The target is an Hpt domain-containing protein from uncultured Blautia sp., or possibly one domain of it.

Target sequence: MTLEELYQEIGGNYHDIQERLRKEERIQKFVLLFLKDNSYQDFIQAMENGNTEEAFRVIHTLKGACMNLSFDALYQVSSEITEAIWYGKRT

Starting antibody Fv, with heavy (HC) and light (LC) variable domains each numbered sequentially: VH: EVQLVESGGGLVQPGGSLRLSCAASEITFSKYVMRWVRQAPGKGLEWVSDINHQGNTYYADSVKGRFSISRDNSKNTMYLQMSDLRAEDTAVYYCARDTRSSPNDKGVWGQGTTVTVSS VL: DIQMTQSPASLSASVGDRVTISCQASQDVSYEVNWYQHKPGRAPKLLIFDARLLQTGVPSRFSGSGSGTHFTLTISSLQPEDIATYYCLQGWSGNRTFGGGTKVEIK

Co-folded model of the target and the binder:
């Protein structure tokens, strides 16, 4: 599976990441680092424990990573989750 | 296309009241954080108030206790009830959507309505 | 409140020039900064959100960068239609805060 095919499967923007990072090796490196990350599990665990501060920290960081990798679909989902927690936490 | 239209501006004496309305053209209004921003003559943009999708409200210190934001999702309309108006409240008032909850077209603003507070 | 200090307050540049506007936050706001363009007699327009993401329909000559406390808006090749006042907005705290604005003119 090529990087372009991966981006298509996950609803990402391959053109955007190519323009920003230029080299496929760099894109591949950051994608692999993202795949090793446990952010989803950490988010679920924080929510189950009622630790909304940690849940916010995790999902907000995940949103930023999706932005940096041009994972547009995941960025949108993580943004919506961040917003749902944001007002409940920060008010 | 999504449009926001403000109304209810006008001339009012100090200490008076006005209610501004912001009508949205889209059926997904209930999903968005909505916002009022104002610009006084010769000044920059100033955030006034937000209301989230759950009805929680937030106010700039300059208007807290005098202004009340609300929404009616069945009418796709947000309101700003302004009370105890002062000369420094003279401004063009814009309504807008917050960017964080919108998947597309995140930068929707109204054209503004003018409030003038003068004796 | 988090203060957003914007500089310069005004600038004048030629068509085709690269223009950079900066915004400094009084505390860490992560990537939660938006940039707006405001032309007299018109509604404000979102250009950049989350520090660097380009809003749909905004020309690619606009770009944003930064995180933490220092943010920039760049116009890579200034055009006549870019005459406007530009504002940053932090969205990190519950009380949002605009910068003071940067007026951009063509000389």
């Amino acid at each position: 599976m090529t990087l372009e095919e991966l981006y298509q499967e996950i609803g990402g923007n391959y053109h955007d990441i190519q323009e920003r990072l230029r080299k496929e090796e760099r894109i591949q490196k950051f994608v692999l680092l993202f795949l090793k990350d446990n952010s989803y599990q950490d988010f679920i665990q924080a929510m189950e424990n009622g630790n909304t501060e940690e849940a916010f920290r995790v999902i907000h960081t995940l949103k930023g990573a999706c932005m940096n990798l041009s994972f547009d679909a995941l960025y949108q989902v993580s943004s919506e989750i961040t917003e749902a927690i944001w007002y409940g936490k920060r008010t | 296309e999504v449009q926001l239209v403000e109304s209810g501006g006008g001339l009012v004496q100090p200490g008076g009241s006005l209610r501004l309305s912001c009508a949205a053209s889209e059926i997904t209004f209930s999903k968005y954080v909505m916002r009022w921003v104002r610009q006084a003559p010769g000044k920059g943009l100033e955030w006034v108030s937000d209301i989230n999708h759950q009805g929680n409200t937030y106010y700039a210190d300059s208007v807290k206790g005098r202004f009340s934001i609300s929404r009616d999702n069945s009418k796709n309309t947000m309101y700003l009830q302004m009370s105890d108006l002062r000369a420094e409240d003279t401004a063009v008032y814009y309504c807008a959507r917050d960017t964080r909850s919108s998947p597309n077209d995140k930068g929707v603003w109204g054209q503004g309505t003018t409030v003038t507070v003068s004796s | 409140d988090i203060q957003m200090t914007q500089s310069p307050a005004s600038l004048s540049a030629s068509v085709g020039d690269r223009v950079t506007i900066s915004c400094q936050a009084s505390q860490d706001v992560s990537y939660e900064v938006n940039w707006y363009q405001h032309k007299p007699g018109r509604a404000p327009k979102l250009l950049i959100f989350d520090a660097r993401l380009l809003q749909t329909g905004v020309p690619s000559r606009f770009s944003g960068s930064g995180s933490g406390t220092h943010f920039t808006l760049t116009i890579s090749s200034l055009q006549p239609e870019d005459i406007a006042t530009y504002y940053c907005l932090q969205g990190w705290s519950g009380n949002r805060t605009f910068g003071g604005g940067t007026k951009v003119e063509i000389k």

All structures and binding effects here come from computation, not measurement.

## Step 1: HC 103 and LC 31, 54, 91

HC Pro103Leu + LC Tyr31Phe + LC Leu54Arg + LC Gly91Asp lowers predicted affinity relative to the starting design, which remains the incumbent.

LC Tyr31, in CDR-L1, lies against target His60, Lys63, Gly64 and Met67, hydrogen bonding to His60 and the Gly64 backbone. Phenylalanine keeps the ring but lacks the hydroxyl. HC Pro103 rests on target Gln76, LC Gly91 grazes target Trp86, and LC Leu54 has no lasting contact. The variant cannot be placed reliably, so its contacts are unknown and no single mutation can be blamed.

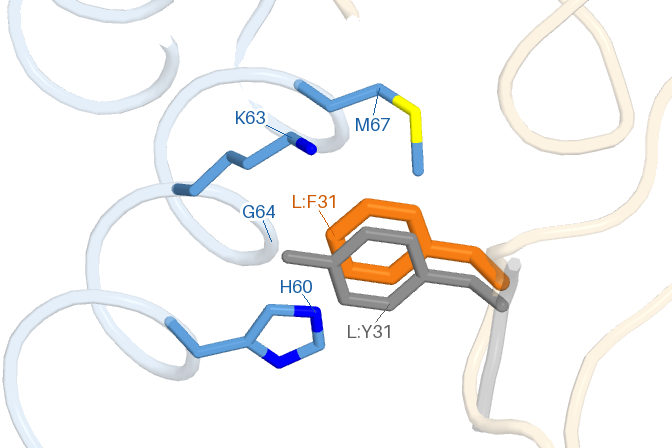
LC Tyr31Phe beside target His60, Lys63, Gly64 and Met67, with the old side chain gray, the new one orange and target residues blue. These views use one predicted model apiece and draw its polar contacts as dashes; the text goes by what most predictions agree on, which may be fewer bonds.

## Step 2: HC 54, 104 and LC 31

If HC Gln54Leu + HC Asn104Tyr + LC Tyr31Phe goes ahead, the incumbent is predicted to remain by far the better binder.

Neither HC position touches the target steadily beforehand, and both become more hydrophobic. The missing LC hydroxyl is the obvious chemical loss, but without a dependable model of the complex, its effect cannot be separated from theirs.

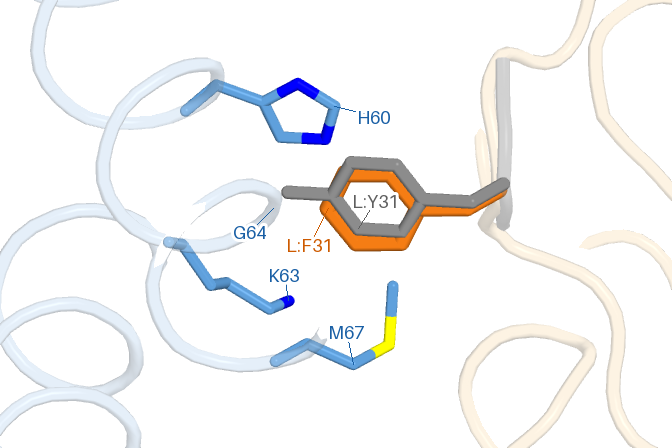
LC Tyr31Phe, overlaid on the incumbent's pose, near target His60, Lys63, Gly64 and Met67.

## Step 3: HC 52, 100 and LC 96

Benchmarked against the incumbent, HC Asn52Thr + HC Arg100Lys + LC Arg96Gly ranks far lower for predicted binding.

HC Arg100, in CDR-H3, forms a salt bridge with target Glu83 and leans on Trp86. Lysine retains the charge but lacks the flat guanidinium group that suits an aromatic neighbour. HC Asn52 contacts target Tyr87, and LC Arg96 hydrogen bonds to it, which a glycine cannot reproduce. Together the mutations may weaken this whole patch, although the new binding mode is unresolved.

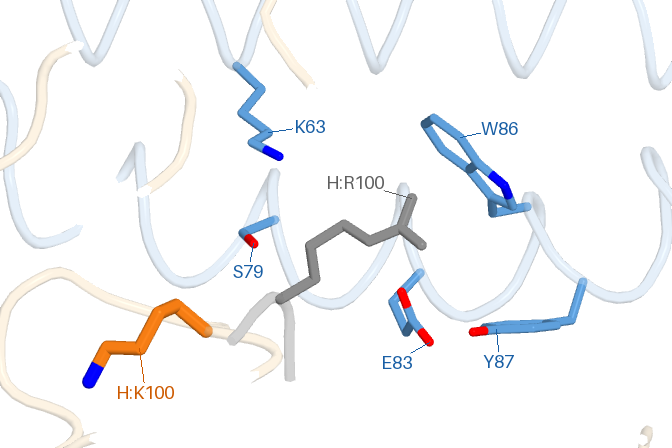
HC Arg100Lys, overlaid on the incumbent's pose, near target Ser79, Glu83, Trp86 and Tyr87.

## Step 4: LC 32

The mutation is LC Glu32Tyr, and predicted affinity worsens.

The glutamate hydrogen bonds to target His60, touches Trp86 and forms a salt bridge with Lys63. Tyrosine is neutral and bulkier. Its placement is uncertain, but this lone mutation suggests that an acid suits the site better than an aromatic ring.

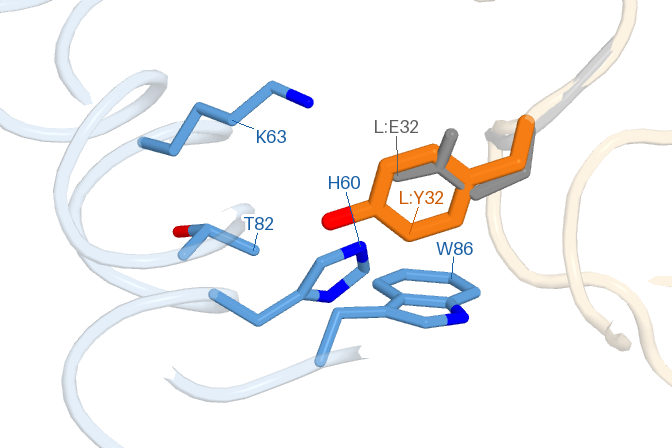
LC Glu32Tyr, overlaid on the incumbent's pose, near target His60, Lys63 and Trp86.

## Step 5: HC 101 and LC 52, 91, 96

With HC Ser101Leu + LC Arg52Lys + LC Gly91Asp + LC Arg96Ile, the incumbent is expected to stay well ahead as a binder.

HC Ser101 only brushes target Gln76 and Glu83, polar surroundings for a leucine. LC Arg52 lies against target Arg20 and Met67 and hydrogen bonds to the Met67 backbone, which the shorter lysine might not reach. Isoleucine cannot replace the bond from LC Arg96 to target Tyr87, and LC Asp91 adds charge near target Trp86. With no clear pose, each explanation remains a guess.

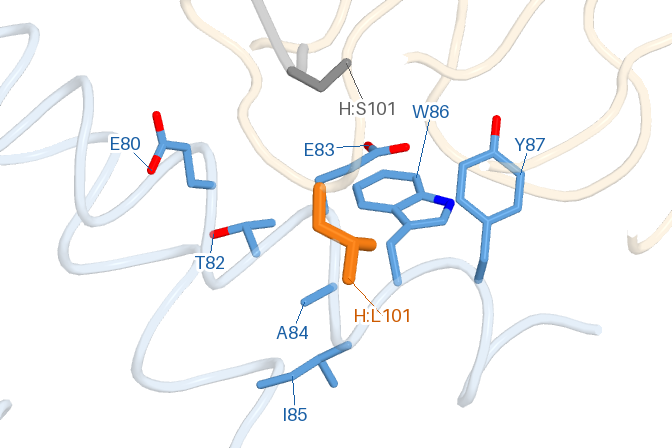
HC Ser101Leu, overlaid on the incumbent's pose, near target Glu80, Glu83, Trp86 and Tyr87.

## Step 6: LC 50, 52, 91

LC Asp50Trp + LC Arg52Thr + LC Gly91Leu ranks below the incumbent for computed binding.

LC Asp50, in CDR-L2, gives target Lys63 a second salt bridge and hydrogen bonds to Tyr75. Tryptophan removes that charge and adds bulk. Threonine at LC 52 avoids a like charge beside target Arg20 but probably cannot reach Met67, while leucine fills space at LC 91. Lost polar pairing is a plausible cause, though the variant's geometry is uncertain.

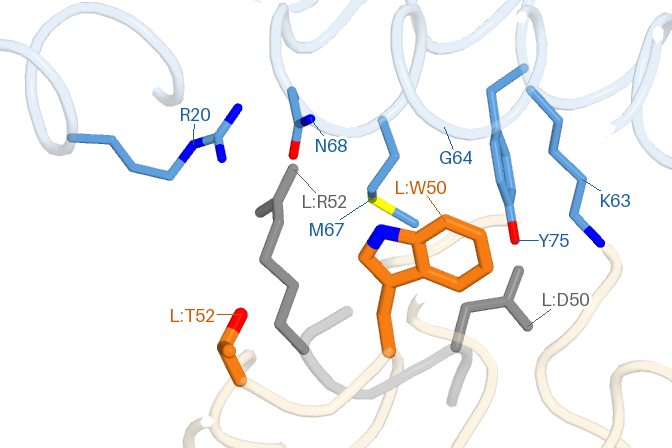
LC Asp50Trp + LC Arg52Thr near target Arg20, Lys63, Met67 and Tyr75.

## Step 7: HC 58, 103 and LC 31, 32

For HC Tyr58Glu + HC Pro103Gln + LC Tyr31Phe + LC Glu32Tyr, predicted affinity falls sharply.

The set includes the unfavorable mutation of step 4 and again removes the neighbouring hydroxyl. It also replaces the HC Tyr58 ring against target Tyr87 with a charge, and may loosen CDR-H3 by removing its proline. No trustworthy pose emerges to apportion the loss.

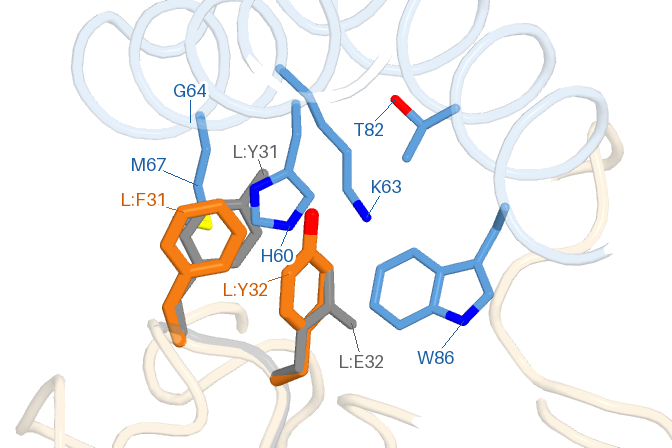
LC Tyr31Phe + LC Glu32Tyr, overlaid on the incumbent's pose, near target His60, Lys63, Met67 and Trp86.

## Step 8: LC 51

Once LC Ala51Ser is made, the incumbent is outperformed in predicted binding, and this variant takes its place.

Neither alanine nor serine has a steady target contact here, and elsewhere HC Arg100 loses a backbone hydrogen bond to target Ser79. The contacts do not explain the gain. An indirect effect on the shape of CDR-L2 is possible.

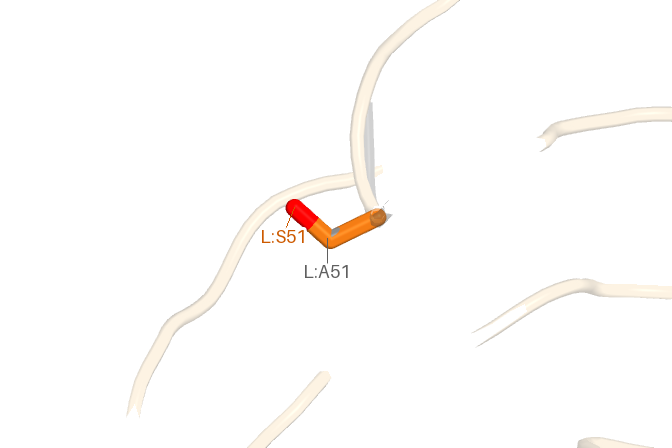
LC Ala51Ser, with no target residue close enough to draw.

## Step 9: LC 31

Set against the new incumbent, LC Tyr31His ranks far lower for predicted binding.

Histidine is smaller and more polar than tyrosine, so it may cover the surface from target His60 to Met67 less well. The complex is poorly defined, but this isolated mutation shows that a ring able to hydrogen bond is not sufficient.

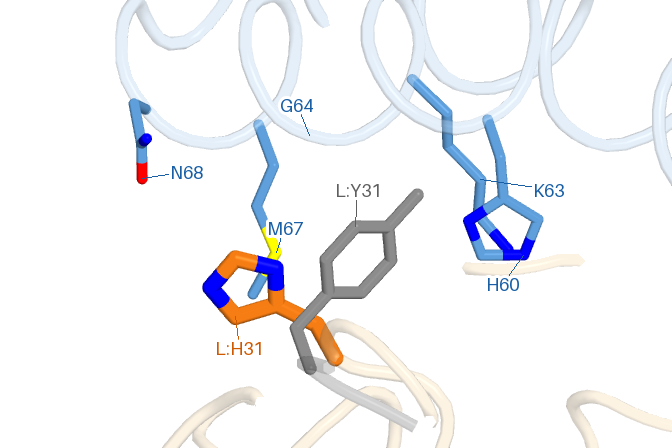
LC Tyr31His near target His60, Lys63, Gly64 and Met67.

## Step 10: HC 58, 101 and LC 31, 49

HC Tyr58Lys + HC Ser101Ala + LC Tyr31Asn + LC Phe49Arg greatly reduces modelled affinity.

Three aromatic rings disappear: LC Tyr31 over target Gly64, framework residue LC Phe49 against target Tyr75, and HC Tyr58, now only skimming target Tyr87. HC Ser101, resting on target Glu83, loses its hydroxyl. Polar or charged replacements probably serve the ring positions poorly, but the new contacts cannot be read.

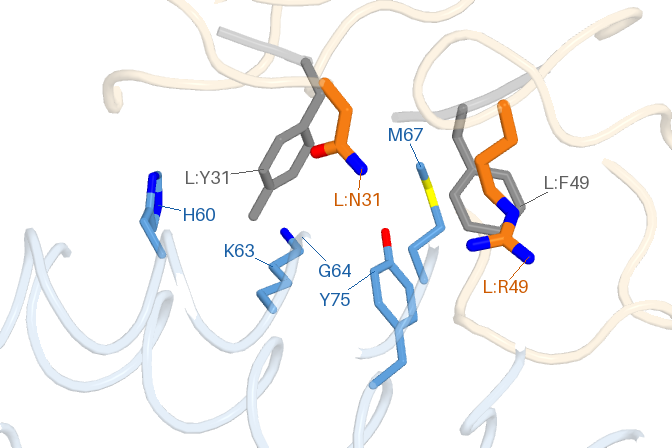
LC Tyr31Asn + LC Phe49Arg near target His60, Lys63, Gly64, Met67 and Tyr75.

## Step 11: HC 100, 103 and LC 31, 91

If HC Arg100Gly + HC Pro103Leu + LC Tyr31Phe + LC Gly91Asp is adopted, the incumbent is predicted to be much the stronger binder.

Three of these mutations recur from step 1. The fourth deletes the side chain that pairs with target Glu83 and covers Trp86, a likely cost, although the variant has no settled orientation. Every set containing LC Gly91Asp has lost so far, but none isolates it.

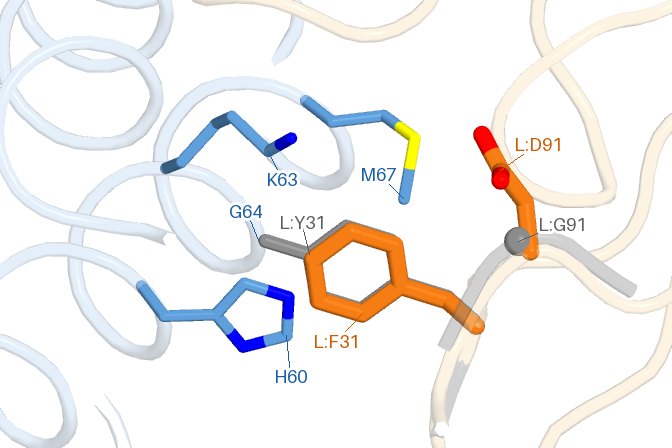
LC Tyr31Phe + LC Gly91Asp, overlaid on the incumbent's pose, near target His60, Lys63, Gly64 and Met67.

## Step 12: HC 52, 103, 104 and LC 31

Compared with the incumbent, HC Asn52Ala + HC Pro103Leu + HC Asn104Tyr + LC Tyr31Phe ranks higher for predicted binding, and all four mutations carry forward.

HC Pro103 had only fleeting contact with target Gln76 and Glu80. Leucine now lies against Asp72 and Tyr75 and makes a backbone hydrogen bond to Gln76, which HC Tyr104 also covers. HC Ala52 sits more closely on target Tyr87 than the asparagine did. HC Val33 gains contact with target Glu83 and Tyr87, and HC Asp50 regains its hydrogen bond to Tyr87, while LC Glu32 loses touch with target Trp86.

LC Phe31 gives up tyrosine's hydrogen bonds yet covers the same four target residues, so the hydroxyl is dispensable here. Broader packing may explain the gain, but credit belongs to the set. Three of its members appeared in losing variants, which shows why a combination cannot condemn its parts.

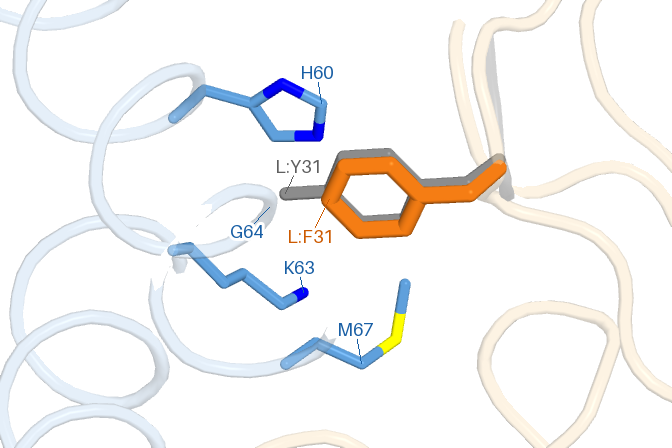
LC Tyr31Phe near target His60, Lys63, Gly64 and Met67.

## Step 13: HC 58 and LC 49, 52

With HC Tyr58His + LC Phe49Val + LC Arg52Leu, computed affinity drops steeply.

HC Tyr58 now rests on target Tyr87 and hydrogen bonds to its backbone, and histidine offers less nonpolar surface. Valine at LC 49 may fall short of target Tyr75, and leucine at LC 52 lacks a side-chain donor for the target Met67 backbone. These remain inferences, since no convincing complex is obtained.

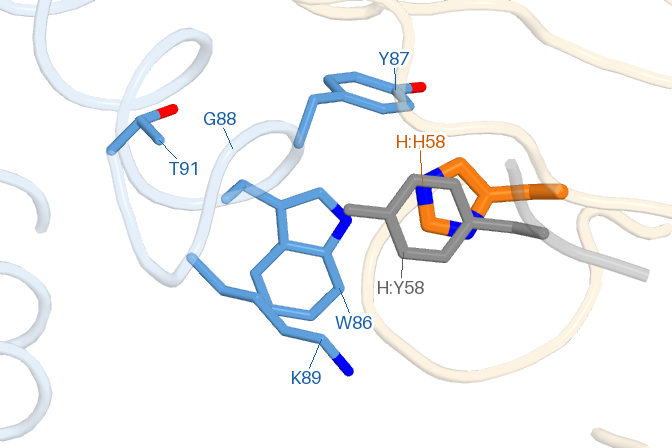
HC Tyr58His near target Trp86, Tyr87, Gly88 and Thr91.

## Step 14: HC 101 and LC 32, 53

Should HC Ser101Asp + LC Glu32Gln + LC Leu53Val go ahead, the incumbent is expected to bind far better than the variant.

HC Ser101 now touches target Glu80 and hydrogen bonds to Glu83, so aspartate would face two like charges. LC Gln32 cannot form the salt bridge to target Lys63, and valine shortens the LC 53 side chain that spans target Met67 and Tyr75. All three could contribute, and the pose is too uncertain to distinguish them.

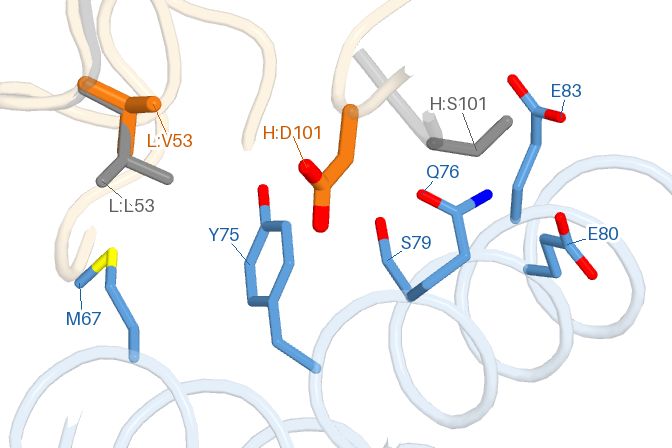
HC Ser101Asp + LC Leu53Val, overlaid on the incumbent's pose, near target Met67, Tyr75, Glu80 and Glu83.

## Step 15: HC 58 and LC 91, 94

Benchmarked against the incumbent, HC Tyr58Leu + LC Gly91Asn + LC Gly94Thr ranks higher for predicted binding and is retained.

HC Leu58 trades the hydrogen bond to the target Tyr87 backbone for contact across Trp86, Tyr87 and Thr91. HC Asn56 also loses its bond to that backbone. In CDR-L3, LC Asn91 newly grazes target Trp86, while LC Thr94 keeps a light touch there and adds one with Arg90. Wider hydrophobic packing and a stiffer loop could both help, but neither is tested alone.

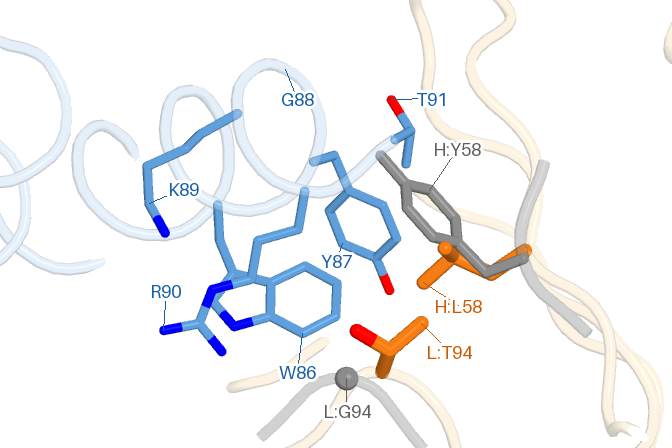
HC Tyr58Leu + LC Gly94Thr near target Trp86, Tyr87, Arg90 and Thr91.

## The resulting design

The step 15 variant, which includes the mutations of steps 8 and 12, is the best overall. It is predicted to bind far better than the start, with moderate confidence in the modelled interface.

Final sequence: VH: EVQLVESGGGLVQPGGSLRLSCAASEITFSKYVMRWVRQAPGKGLEWVSDIAHQGNTLYADSVKGRFSISRDNSKNTMYLQMSDLRAEDTAVYYCARDTRSSLYDKGVWGQGTTVTVSS VL: DIQMTQSPASLSASVGDRVTISCQASQDVSFEVNWYQHKPGRAPKLLIFDSRLLQTGVPSRFSGSGSGTHFTLTISSLQPEDIATYYCLQNWSTNRTFGGGTKVEIK

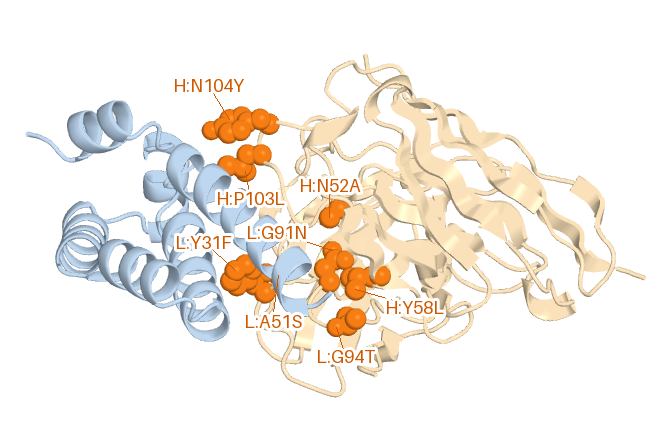
The final complex, with the target pale blue, the binder pale orange and side chains that differ from the start as orange spheres.

## What the target wants

Around target His60, Lys63, Gly64 and Met67, the predictions favor a six-membered aromatic ring at LC 31, with acids at LC 32 and LC 50 pairing with Lys63. Target Met67 and Tyr75 take hydrophobic contact from LC Phe49, LC Leu53 and HC Leu103, with LC Arg52 bonding to the Met67 backbone and HC Tyr104 covering target Gln76.

Around target Trp86 and Tyr87, they favor nonpolar packing from HC Val33, HC Ala52 and HC Leu58, alongside hydrogen bonds from HC Asp50 and LC Arg96. HC Arg100 lies across target Glu83 and Trp86, and LC Trp92 covers target Phe56 and His60.

The clearest mutations to avoid are LC Tyr31His and LC Glu32Tyr, each tested alone. More tentatively, because the evidence comes from combinations, the predictions disfavor replacing the three interface arginines, shrinking LC 49 or LC 53, and placing charge at HC 58, HC 101 or LC 91.